# Fitting a nanobody to a Vibrio chalcone isomerase domain

A protein surface built from strands and loops poses a mixed chemical problem. Nonpolar side chains lie among charged ones and exposed backbone, so a binder must cover the former without stranding the latter away from water or a hydrogen-bond partner. The target here, a chalcone isomerase domain-containing protein from Vibrio, presented such a surface to a nanobody. Nothing was assayed: all structures and effects on binding were predicted by a model.

Target sequence, possibly one domain of the protein: MSWFVFDIYDSKLVTPNGEFEVNADVTPHPLALEIRYLRDISREDLLSATEEQWQKMGITAKKPWRDSLELIFPNIKKGDKLTYITDGEKGRLLFIRHDSDKAEVAGDVADQELNDAFLAIWLSPKTQYPSLRAKLIGWNQ

Starting nanobody: QVQLQESGGGLVQAGGSLRLSCAASGSTVSDYMTTWYRQAPGKQREWVATMYDKDVSLYASSVEGRFTLSRDNAKNTVYLQMNSLKPEDTAVYYCNLATSSASYWGQGTQVTVSS

Folding the sequences together gives this model.
């Protein structure tokens, strides 16, 4: 069931150079990850699913990470969009309600390790969503 | 065909200000994530600032509080206002417009900050 938190109707990875570099570091440059949700998801379920993905990927979550995400994760309604924009050190989460065209800032991630761990769910070679990763990074050349 | 033209670079003394412009033709700038990069001689290209959507900007820590992004939709132009310039800001500045499927670069504009 936690997998449905990251099942999305339409997802896009925007990078300034139009390409994604494959390396051990997931986020060496600015990017935006856009996620449109297909179901209602509570803040708590979003947090639990995130932590579960880290566990499955062998990422040891640090205690302050949940507290940080709890302050910024919204309750999701079907069709809502989250966009995570990052410079590789920090990130900003935008929230766009399904019935609005205006982005709201949900919050910021100031901790680089948390920033990297969050993006790894989507962009790491160890992701539990290898087909989605391939689509996001454009490996259909 | 999308084309980008940077302008506004030049020589300025430390503590001074410059405003860089990135004017687009062939597409609407508000449809893109807009990023400024810079590259100093002998260094790798460095991210400076990104504008995503109407009101959301993110800045490198080295420029936060000194540089400001803005957009003029009527002129189809994105601006980088650079205040309190330092010699370390000396670089060629590049504008990039990107979506999930496209990326366009300008040719760059030189900024030189003298001490």
């Amino acid at each position: 069931m936690s997998w449905f938190v990251f099942d999305i109707y339409d997802s896009k990875l925007v990078t300034p150079n139009g390409e994604f570099e494959v390396n051990a570091d997931v986020t060496p440059h600015p990017l935006a990850l856009e996620i449109r949700y297909l179901r209602d998801i509570s803040r708590e379920d979003l947090l639990s699913a995130t932590e579960e993905q880290w566990q499955k990927m062998g990422i040891t979550a640090k205690k302050p990470w949940r507290d940080s995400l709890e302050l910024i994760f919204p309750n999701i309604k079907k069709g809502d969009k989250l966009t995570y924009i990052t410079d590789g050190e920090k990130g900003r989460l935008l929230f766009i309600r399904h019935d609005s065209d205006k982005a709201e800032v949900a919050g910021d991630v100031a901790d680089q390790e948390l920033n990297d761990a969050f993006l790894a769910i989507w962009l790491s070679p160890k992701t539990q969503y290898p087909s989605l990763r391939a689509k996001l990074i454009g490996w259909n050349q | 065909q999308v084309q980008l033209q940077e302008s506004g670079g030049g020589l300025v003394q430390a503590g001074g200000s410059l405003r860089l412009s990135c004017a687009a033709s062939g597409s609407t700038v508000s449809d893109y994530m807009t990023t400024w990069y810079r590259q100093a001689p002998g260094k790798q290209r460095e991210w400076v600032a990104t504008m995503y959507d109407k009101d959301v900007s993110l800045y490198a820590s080295s420029v936060e509080g000194r540089f400001t992004l803005s957009r003029d939709n009527a002129k189809n132009t994105v601006y980088l206002q650079m205040n309190s310039l330092k010699p370390e800001d000396t670089a060629v500045y590049y504008c990039n417009l990107a979506t999930s499927s496209a990326s366009y670069w300008g040719q760059g504009t030189q900024v030189t900050v003298s001490s």

Residues are numbered sequentially along each chain, not by an antibody scheme. Each mutant was made from the running best and compared with it, and mutations were carried forward only where stated.

## 1. L58→S

In the starting nanobody, L58 of CDR2 rested against target I85 and T86. The model's best guess was that L58→S greatly weakened binding. No reliable complex emerged. Serine is short and polar, and probably could not replace the nonpolar cover that leucine gave this target strand.

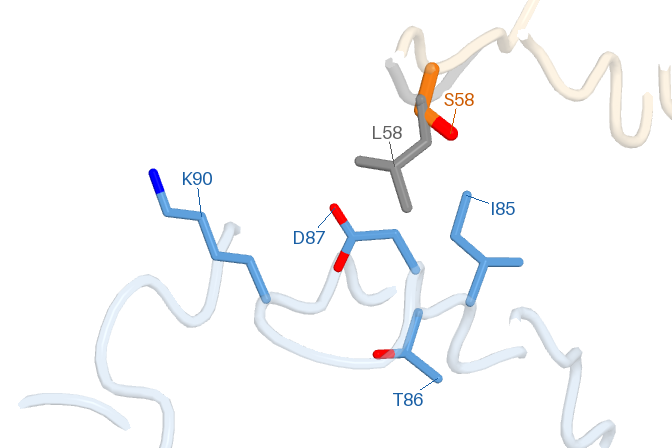
L58→S near target I85, T86, D87 and K90, with the old side chain gray, the new one orange and target residues blue. Each close-up shows one of several predicted models, with close polar atoms joined by dashes; the discussion ignores those that don't recur across predictions.

## 2. S103→A

Binder S103, in CDR3, formed a hydrogen bond to the backbone of target P16. Within this binding region, S103→A was predicted to favor binding, and the mutant became the running best. Alanine gave up the bond and lay against target N17. The hydroxyl may have gained too little from its bond to repay the cost of leaving water.

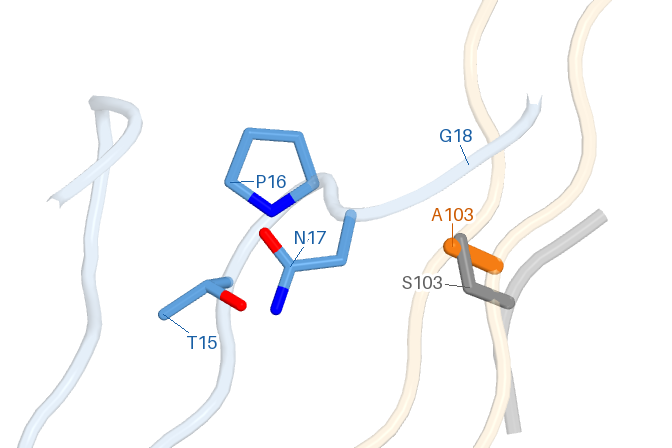
S103→A beside target T15, P16, N17 and G18.

## 3. Y52→D

Y52 of CDR2 touched target A32, E34, T83, I85 and L94, and hydrogen-bonded to E34. For Y52→D, the result to note was a large loss of predicted affinity. The binder could not be placed with confidence, plausibly because aspartate removed a broad ring and brought negative charge toward target E34.

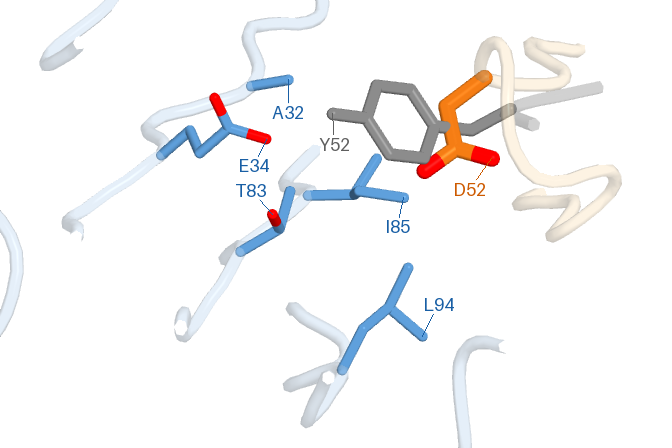
Y52→D among target A32, E34, T83, I85 and L94.

## 4. T50→V/A98→E/S100→D/A103→T

T50 of CDR2 contacted target P30, while A98, S100 and A103 of CDR3 met target P16, K12 and N17, respectively. Computed against the running best, the combination was strongly negative for binding. It gave no dependable arrangement of the two proteins. Enlarging both alanines may have crowded the target loop, but no individual mutation could be blamed.

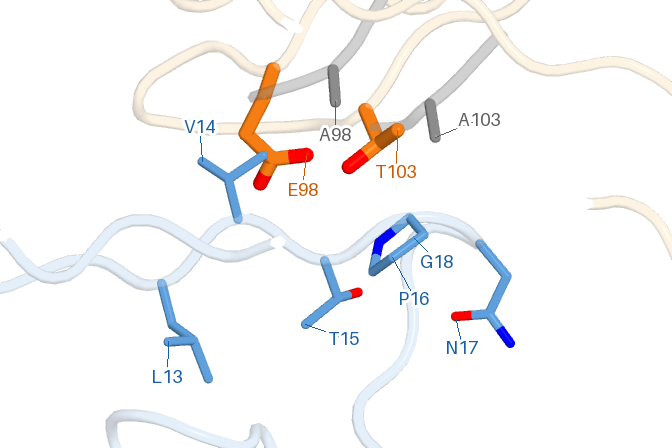
A98→E and A103→T along target residues L13 to G18.

## 5. A98→L

The methyl group of binder A98 sat against target P16. In essence, A98→L pushed predicted binding sharply downward. The model found no convincing complex. Since leucine preserved the nonpolar character, size was the likelier problem: there seemed to be little room beside the proline ring.

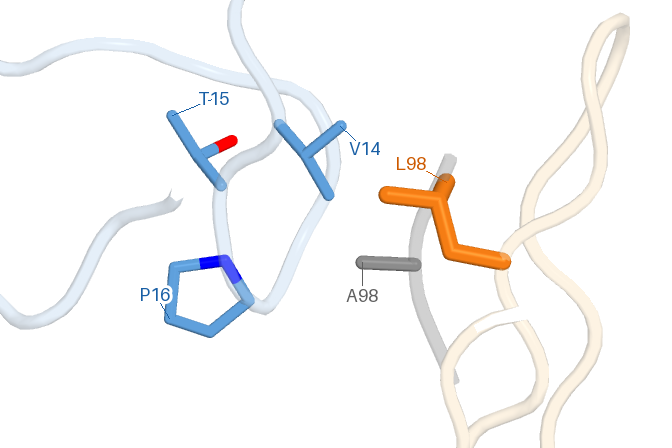
A98→L beside target V14, T15 and P16.

## 6. Y52→F

This mutation removed only the hydroxyl of binder Y52, which bonded to target E34 while the residue also touched target A32, T83, I85 and L94. The model's estimate was that Y52→F weakened binding. Phenylalanine retained only target A32 and I85. Binder M33 and T35 also lost target P30, and binder Y37 lost its hydrogen bond to the backbone of target H29. The hydroxyl probably helped to seat both the ring and the wider interface.

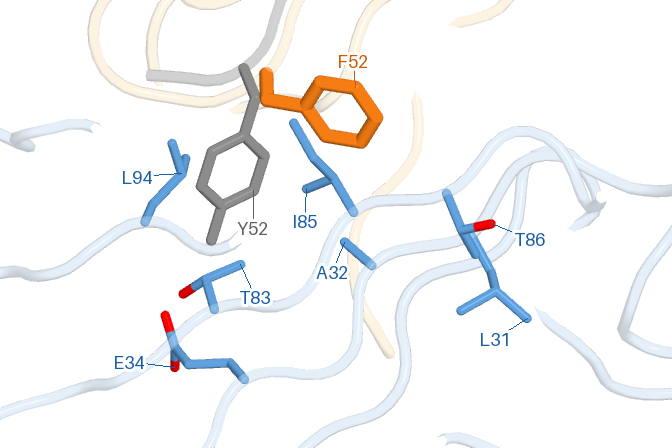
Y52→F with target residues including A32, E34, T83, I85 and L94.

## 7. A103→Q

Binder A103 lay against target N17. At this part of the interface, A103→Q was predicted to disfavor binding strongly. No trustworthy geometry remained to inspect. With alanine preferred over both serine and glutamine, the position appeared to suit a small, nonpolar group.

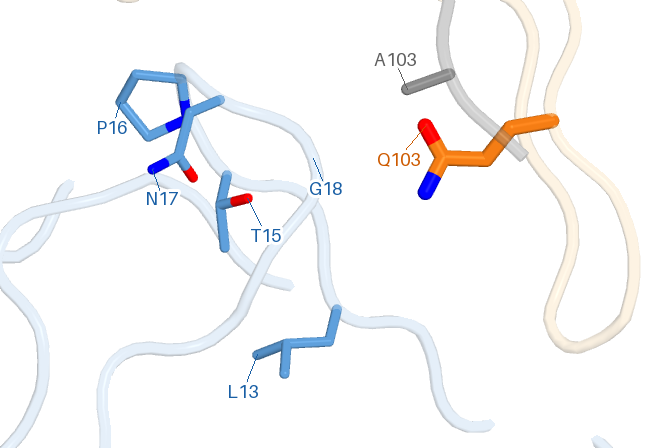
A103→Q near target L13, T15, P16, N17 and G18.

## 8. Y104→R

Y104 of CDR3 had no persistent contact with the target. As for Y104→R, it left predicted affinity about as it was, and was not kept. Arginine likewise found no steady partner, and the contact between binder S100 and target K12 disappeared. A side chain that did not engage the target could presumably change chemistry at little cost.

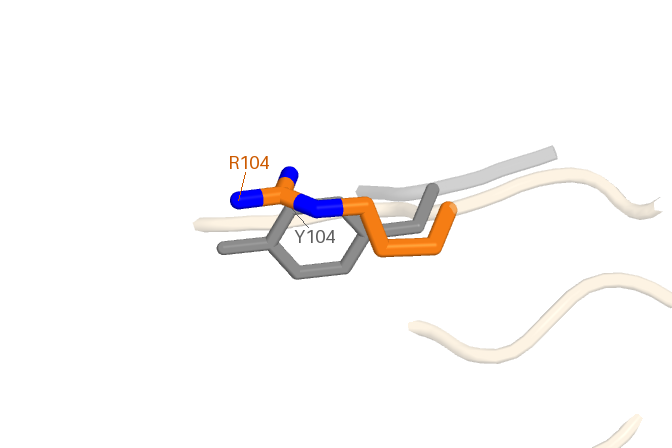
Y104→R, with no target residue close enough to be drawn.

## 9. K54→R/V56→L/S100→N/S101→W

In CDR2, K54 grazed target D101 and V56 touched target L94. In CDR3, S100 met target K12, while S101 had no regular partner. Computed against the running best, the outcome was positive for binding, and all four mutations were carried forward.

R54 lay along target L94, I96 and A103 and hydrogen-bonded to the backbone of target D101. L56 reached target I85 and R92 as well as L94. N100 stayed against target K12, and W101 only brushed target G18. Elsewhere, binder M33 gained target P16 and L31, and binder Y52 exchanged target L94 for V14, while binder Y37 and L58 lost target P16 and R92, respectively. Fuller coverage of the nonpolar strand surface was a plausible cause, although no mutation was tested alone.

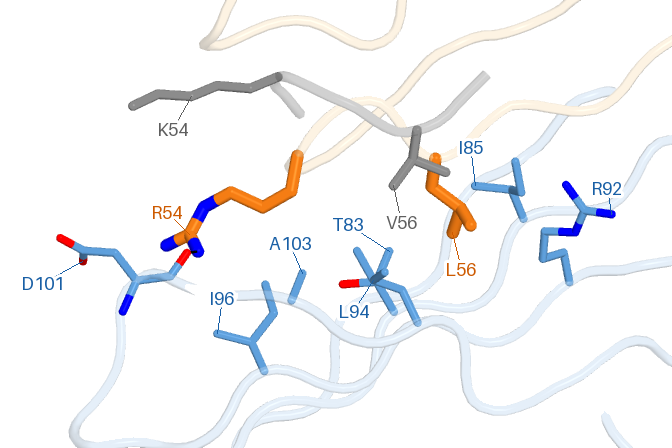
V56→L and K54→R with target residues including I85, R92, L94, I96, D101 and A103.

## 10. T50→F/Y52→L/R54→N/W101→N

Binder T50 touched target P30, and Y52 spanned target V14, A32, E34, T83 and I85. R54 engaged target L94, I96, D101 and A103, while W101 skimmed target G18. Put simply, these mutations drove modelled binding far downward. The binder had no well-defined placement. Losing the hydrogen bonds and broad contacts of Y52 and R54 could have been responsible, but the effects were inseparable.

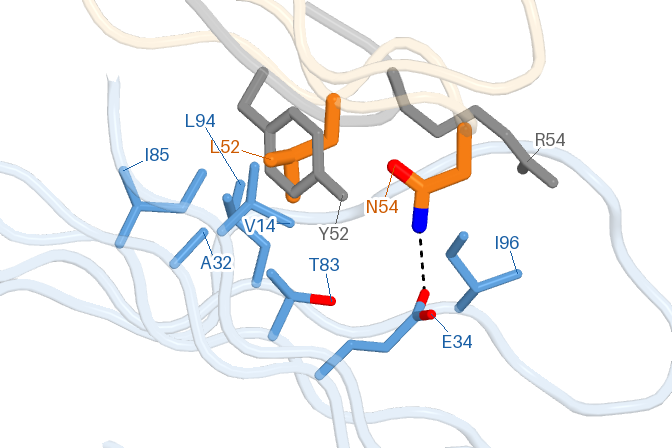
Y52→L and R54→N near target V14, A32, E34, T83, I85, L94 and I96.

## 11. A98→G

This mutation deleted the methyl group with which binder A98 met target P16. The prediction was that A98→G left binding essentially unchanged, so alanine stayed. Glycine made only glancing contact with target V14, T15 and P16. Binder T99 gained a backbone-to-backbone hydrogen bond with target T15, while binder M33 and T35 lost target P30. These changes may have roughly cancelled.

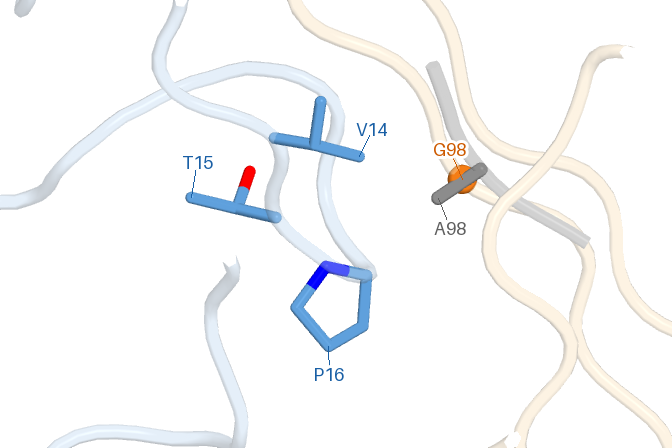
A98→G beside target V14, T15 and P16.

## 12. T50→L

Binder T50 rested on P30 in a target loop. Within the binding region, T50→L was predicted to favor binding, and it joined the running best. Leucine contacted target I85 instead. Binder Y37 regained target P16, although binder M33 and T35 lost target P30. The longer, nonpolar side chain probably helped binder Y52, L56 and L58 to bury the target's isoleucine.

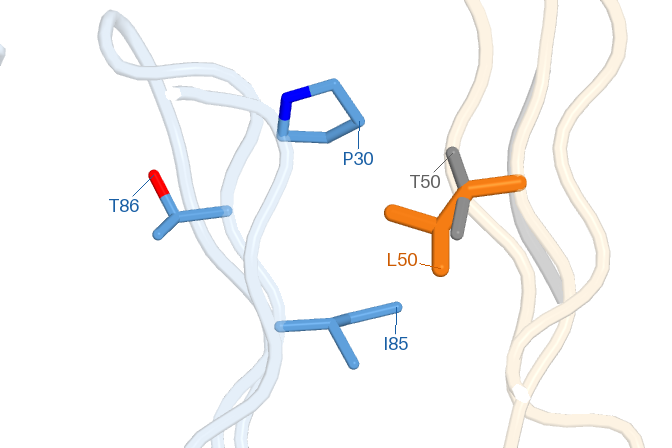
T50→L near target P30, I85 and T86.

## 13. D53→L/N96→I/A98→Y/N100→L

D53 of CDR2 formed a salt bridge with target K81, hydrogen-bonded to T83 and touched L94, despite lying near the like charge of target E34. Binder N96 bonded to the backbone of target P16, A98 touched that proline, and N100 met target K12. Relative to the running best, the computed outcome was strongly negative for binding. No credible complex was obtained. Tyrosine at position 98 may have crowded the loop, as suspected for leucine, though lost polar bonds could also have contributed.

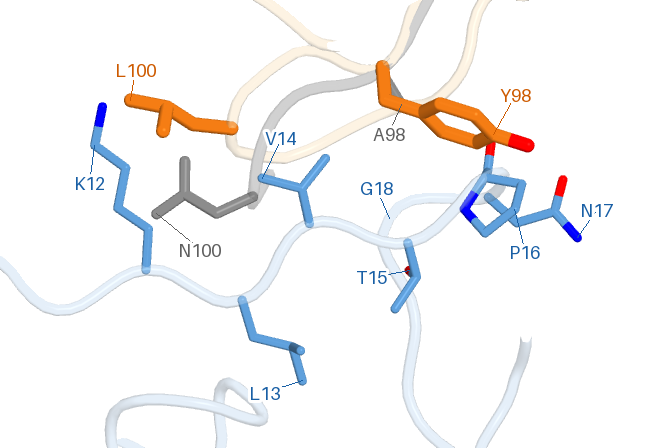
A98→Y and N100→L, laid onto the earlier design's pose, beside target residues K12 to G18.

## 14. D53→T

This mutation removed the charge of binder D53, which lay among target E34, K81, T83 and L94. On balance, D53→T pushed predicted binding downward. Threonine kept only a faint contact with target L94. Binder R54 lost target L94, I96 and A103, while binder L56 gained target T83. Aspartate's salt bridge and hydrogen bond apparently outweighed any repulsion from target E34.

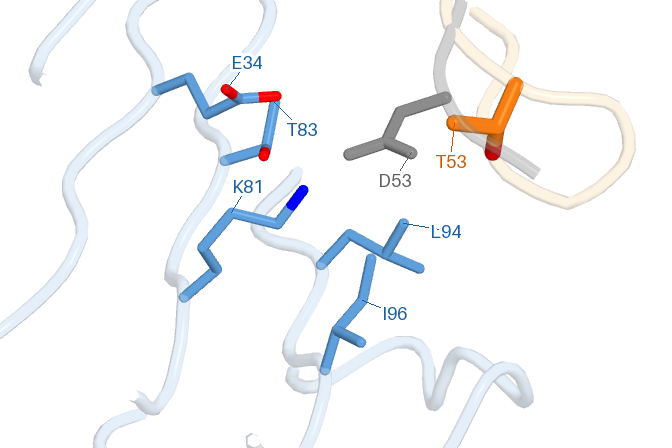
D53→T among target E34, K81, T83, L94 and I96.

## 15. Y52→L

In the running best, binder Y52 touched target A32, E34, T83 and I85 and still hydrogen-bonded to E34. The model suggested that Y52→L weakened binding greatly. It could not settle on a bound arrangement. Considered alongside phenylalanine and aspartate, leucine implied that both the flat ring and its hydroxyl mattered, and that hydrophobicity alone was insufficient.

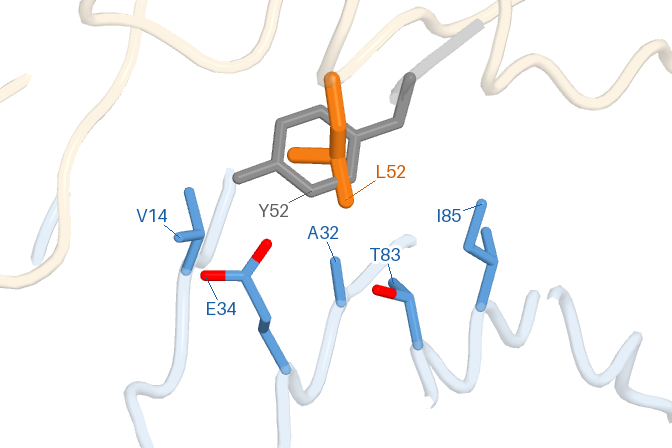
Y52→L near target V14, A32, E34, T83 and I85.

## 16. L56→D

Binder L56 lay across target I85, R92 and L94. In this part of the binding region, L56→D was predicted to disfavor binding strongly. Aspartate retained only target L94, while binder Y52 lost its packing against target E34 and binder D53 lost its hold on target T83. No salt bridge to target R92 appeared. The position probably called for nonpolar contact despite the nearby positive charge.

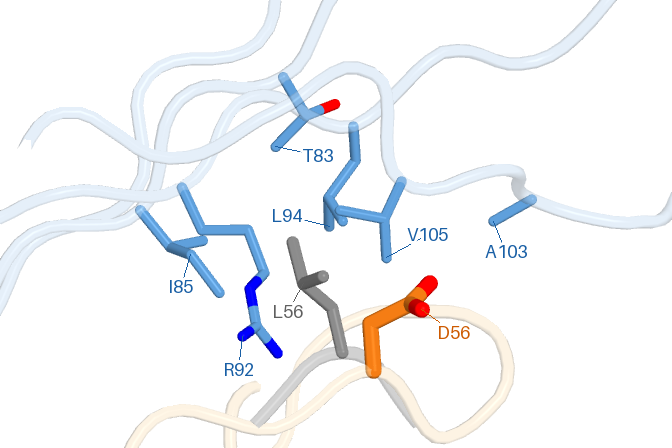
L56→D among target T83, I85, R92, L94, A103 and V105.

## 17. L58→F

Binder L58 contacted target I85, T86, D87 and K90. The finding for L58→F was much weaker predicted affinity. The ring touched target T86, D87, K90 and G91 but left I85. Binder L56 gained target A103, while binder D53 moved away from target E34 and lost its bonds to K81 and T83. Since serine had also fared badly, leucine's particular size and shape seemed important for keeping CDR2 aligned.

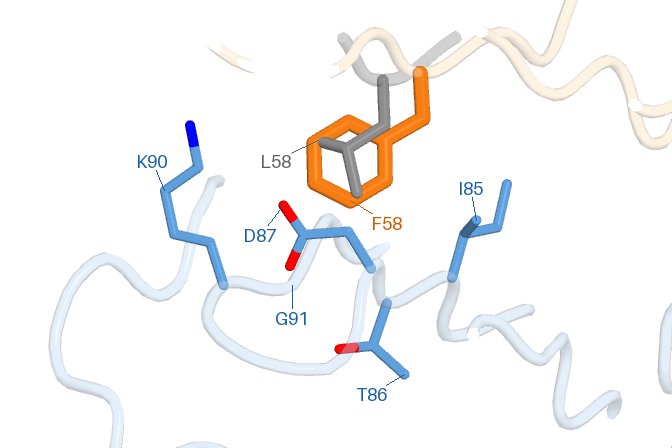
L58→F beside target I85, T86, D87, K90 and G91.

## 18. R54→N/S57→P/L58→T/N100→D

Binder R54 covered target L94, I96 and A103, and the backbone of S57 hydrogen-bonded to target R92. L58 touched target I85, T86, D87 and K90, while N100 met target K12. In short, the combination sent predicted binding steeply downward.

N54 retained only target A103, P57 grazed target R92, and T58 scarcely reached target I85 and R92. D100 stayed against target K12. Binder L56 gained target A103 and E104, but binder D53 lost target T83 and L94. Shorter side chains and proline's constrained backbone may together have unseated CDR2.

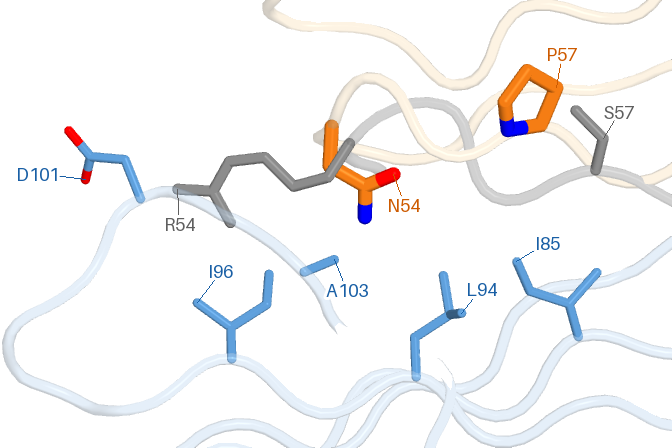
R54→N and S57→P near target I85, L94, I96, D101 and A103.

## The final design and the target's preferences

Mutant 12 was the best overall. It carried T50→L/K54→R/V56→L/S100→N/S101→W/S103→A, had a confidently modelled interface, and was predicted to bind far better than the starting nanobody.

Final sequence: QVQLQESGGGLVQAGGSLRLSCAASGSTVSDYMTTWYRQAPGKQREWVALMYDRDLSLYASSVEGRFTLSRDNAKNTVYLQMNSLKPEDTAVYYCNLATNWAAYWGQGTQVTVSS

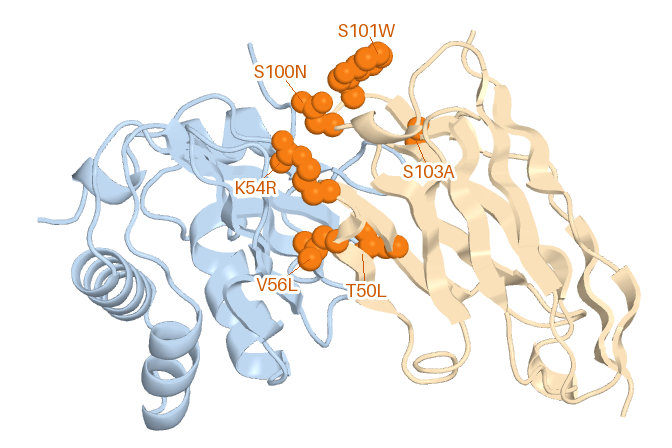
The whole final complex, with the target pale blue, the binder pale orange and side chains that differ from the start as orange spheres.

The predictions favored a CDR2 that covered the nonpolar patch around target I85, L94 and I96. Leucines at binder positions 50, 56 and 58 converged on target I85, and binder R54 extended the cover, although R54 and L56 were introduced only as part of a group. Polar interactions appeared to position this surface: binder Y52 paired its hydroxyl with target E34, and binder D53 engaged target K81 and T83. The backbones of binder S57 and Y59 also bonded to target R92 and K90.

Against the target loop at P16 and N17, the predictions favored small CDR3 side chains: alanine or glycine at 98, and alanine at 103. Binder M33, Y37 and N96 also met this loop, but their individual contributions were untested.

The changes to avoid, according to the model, were added bulk at binder 98 or 103, loss of the ring or hydroxyl at 52, threonine in place of aspartate at 53, negative charge at 56, and either a small polar or an aromatic replacement for leucine at 58.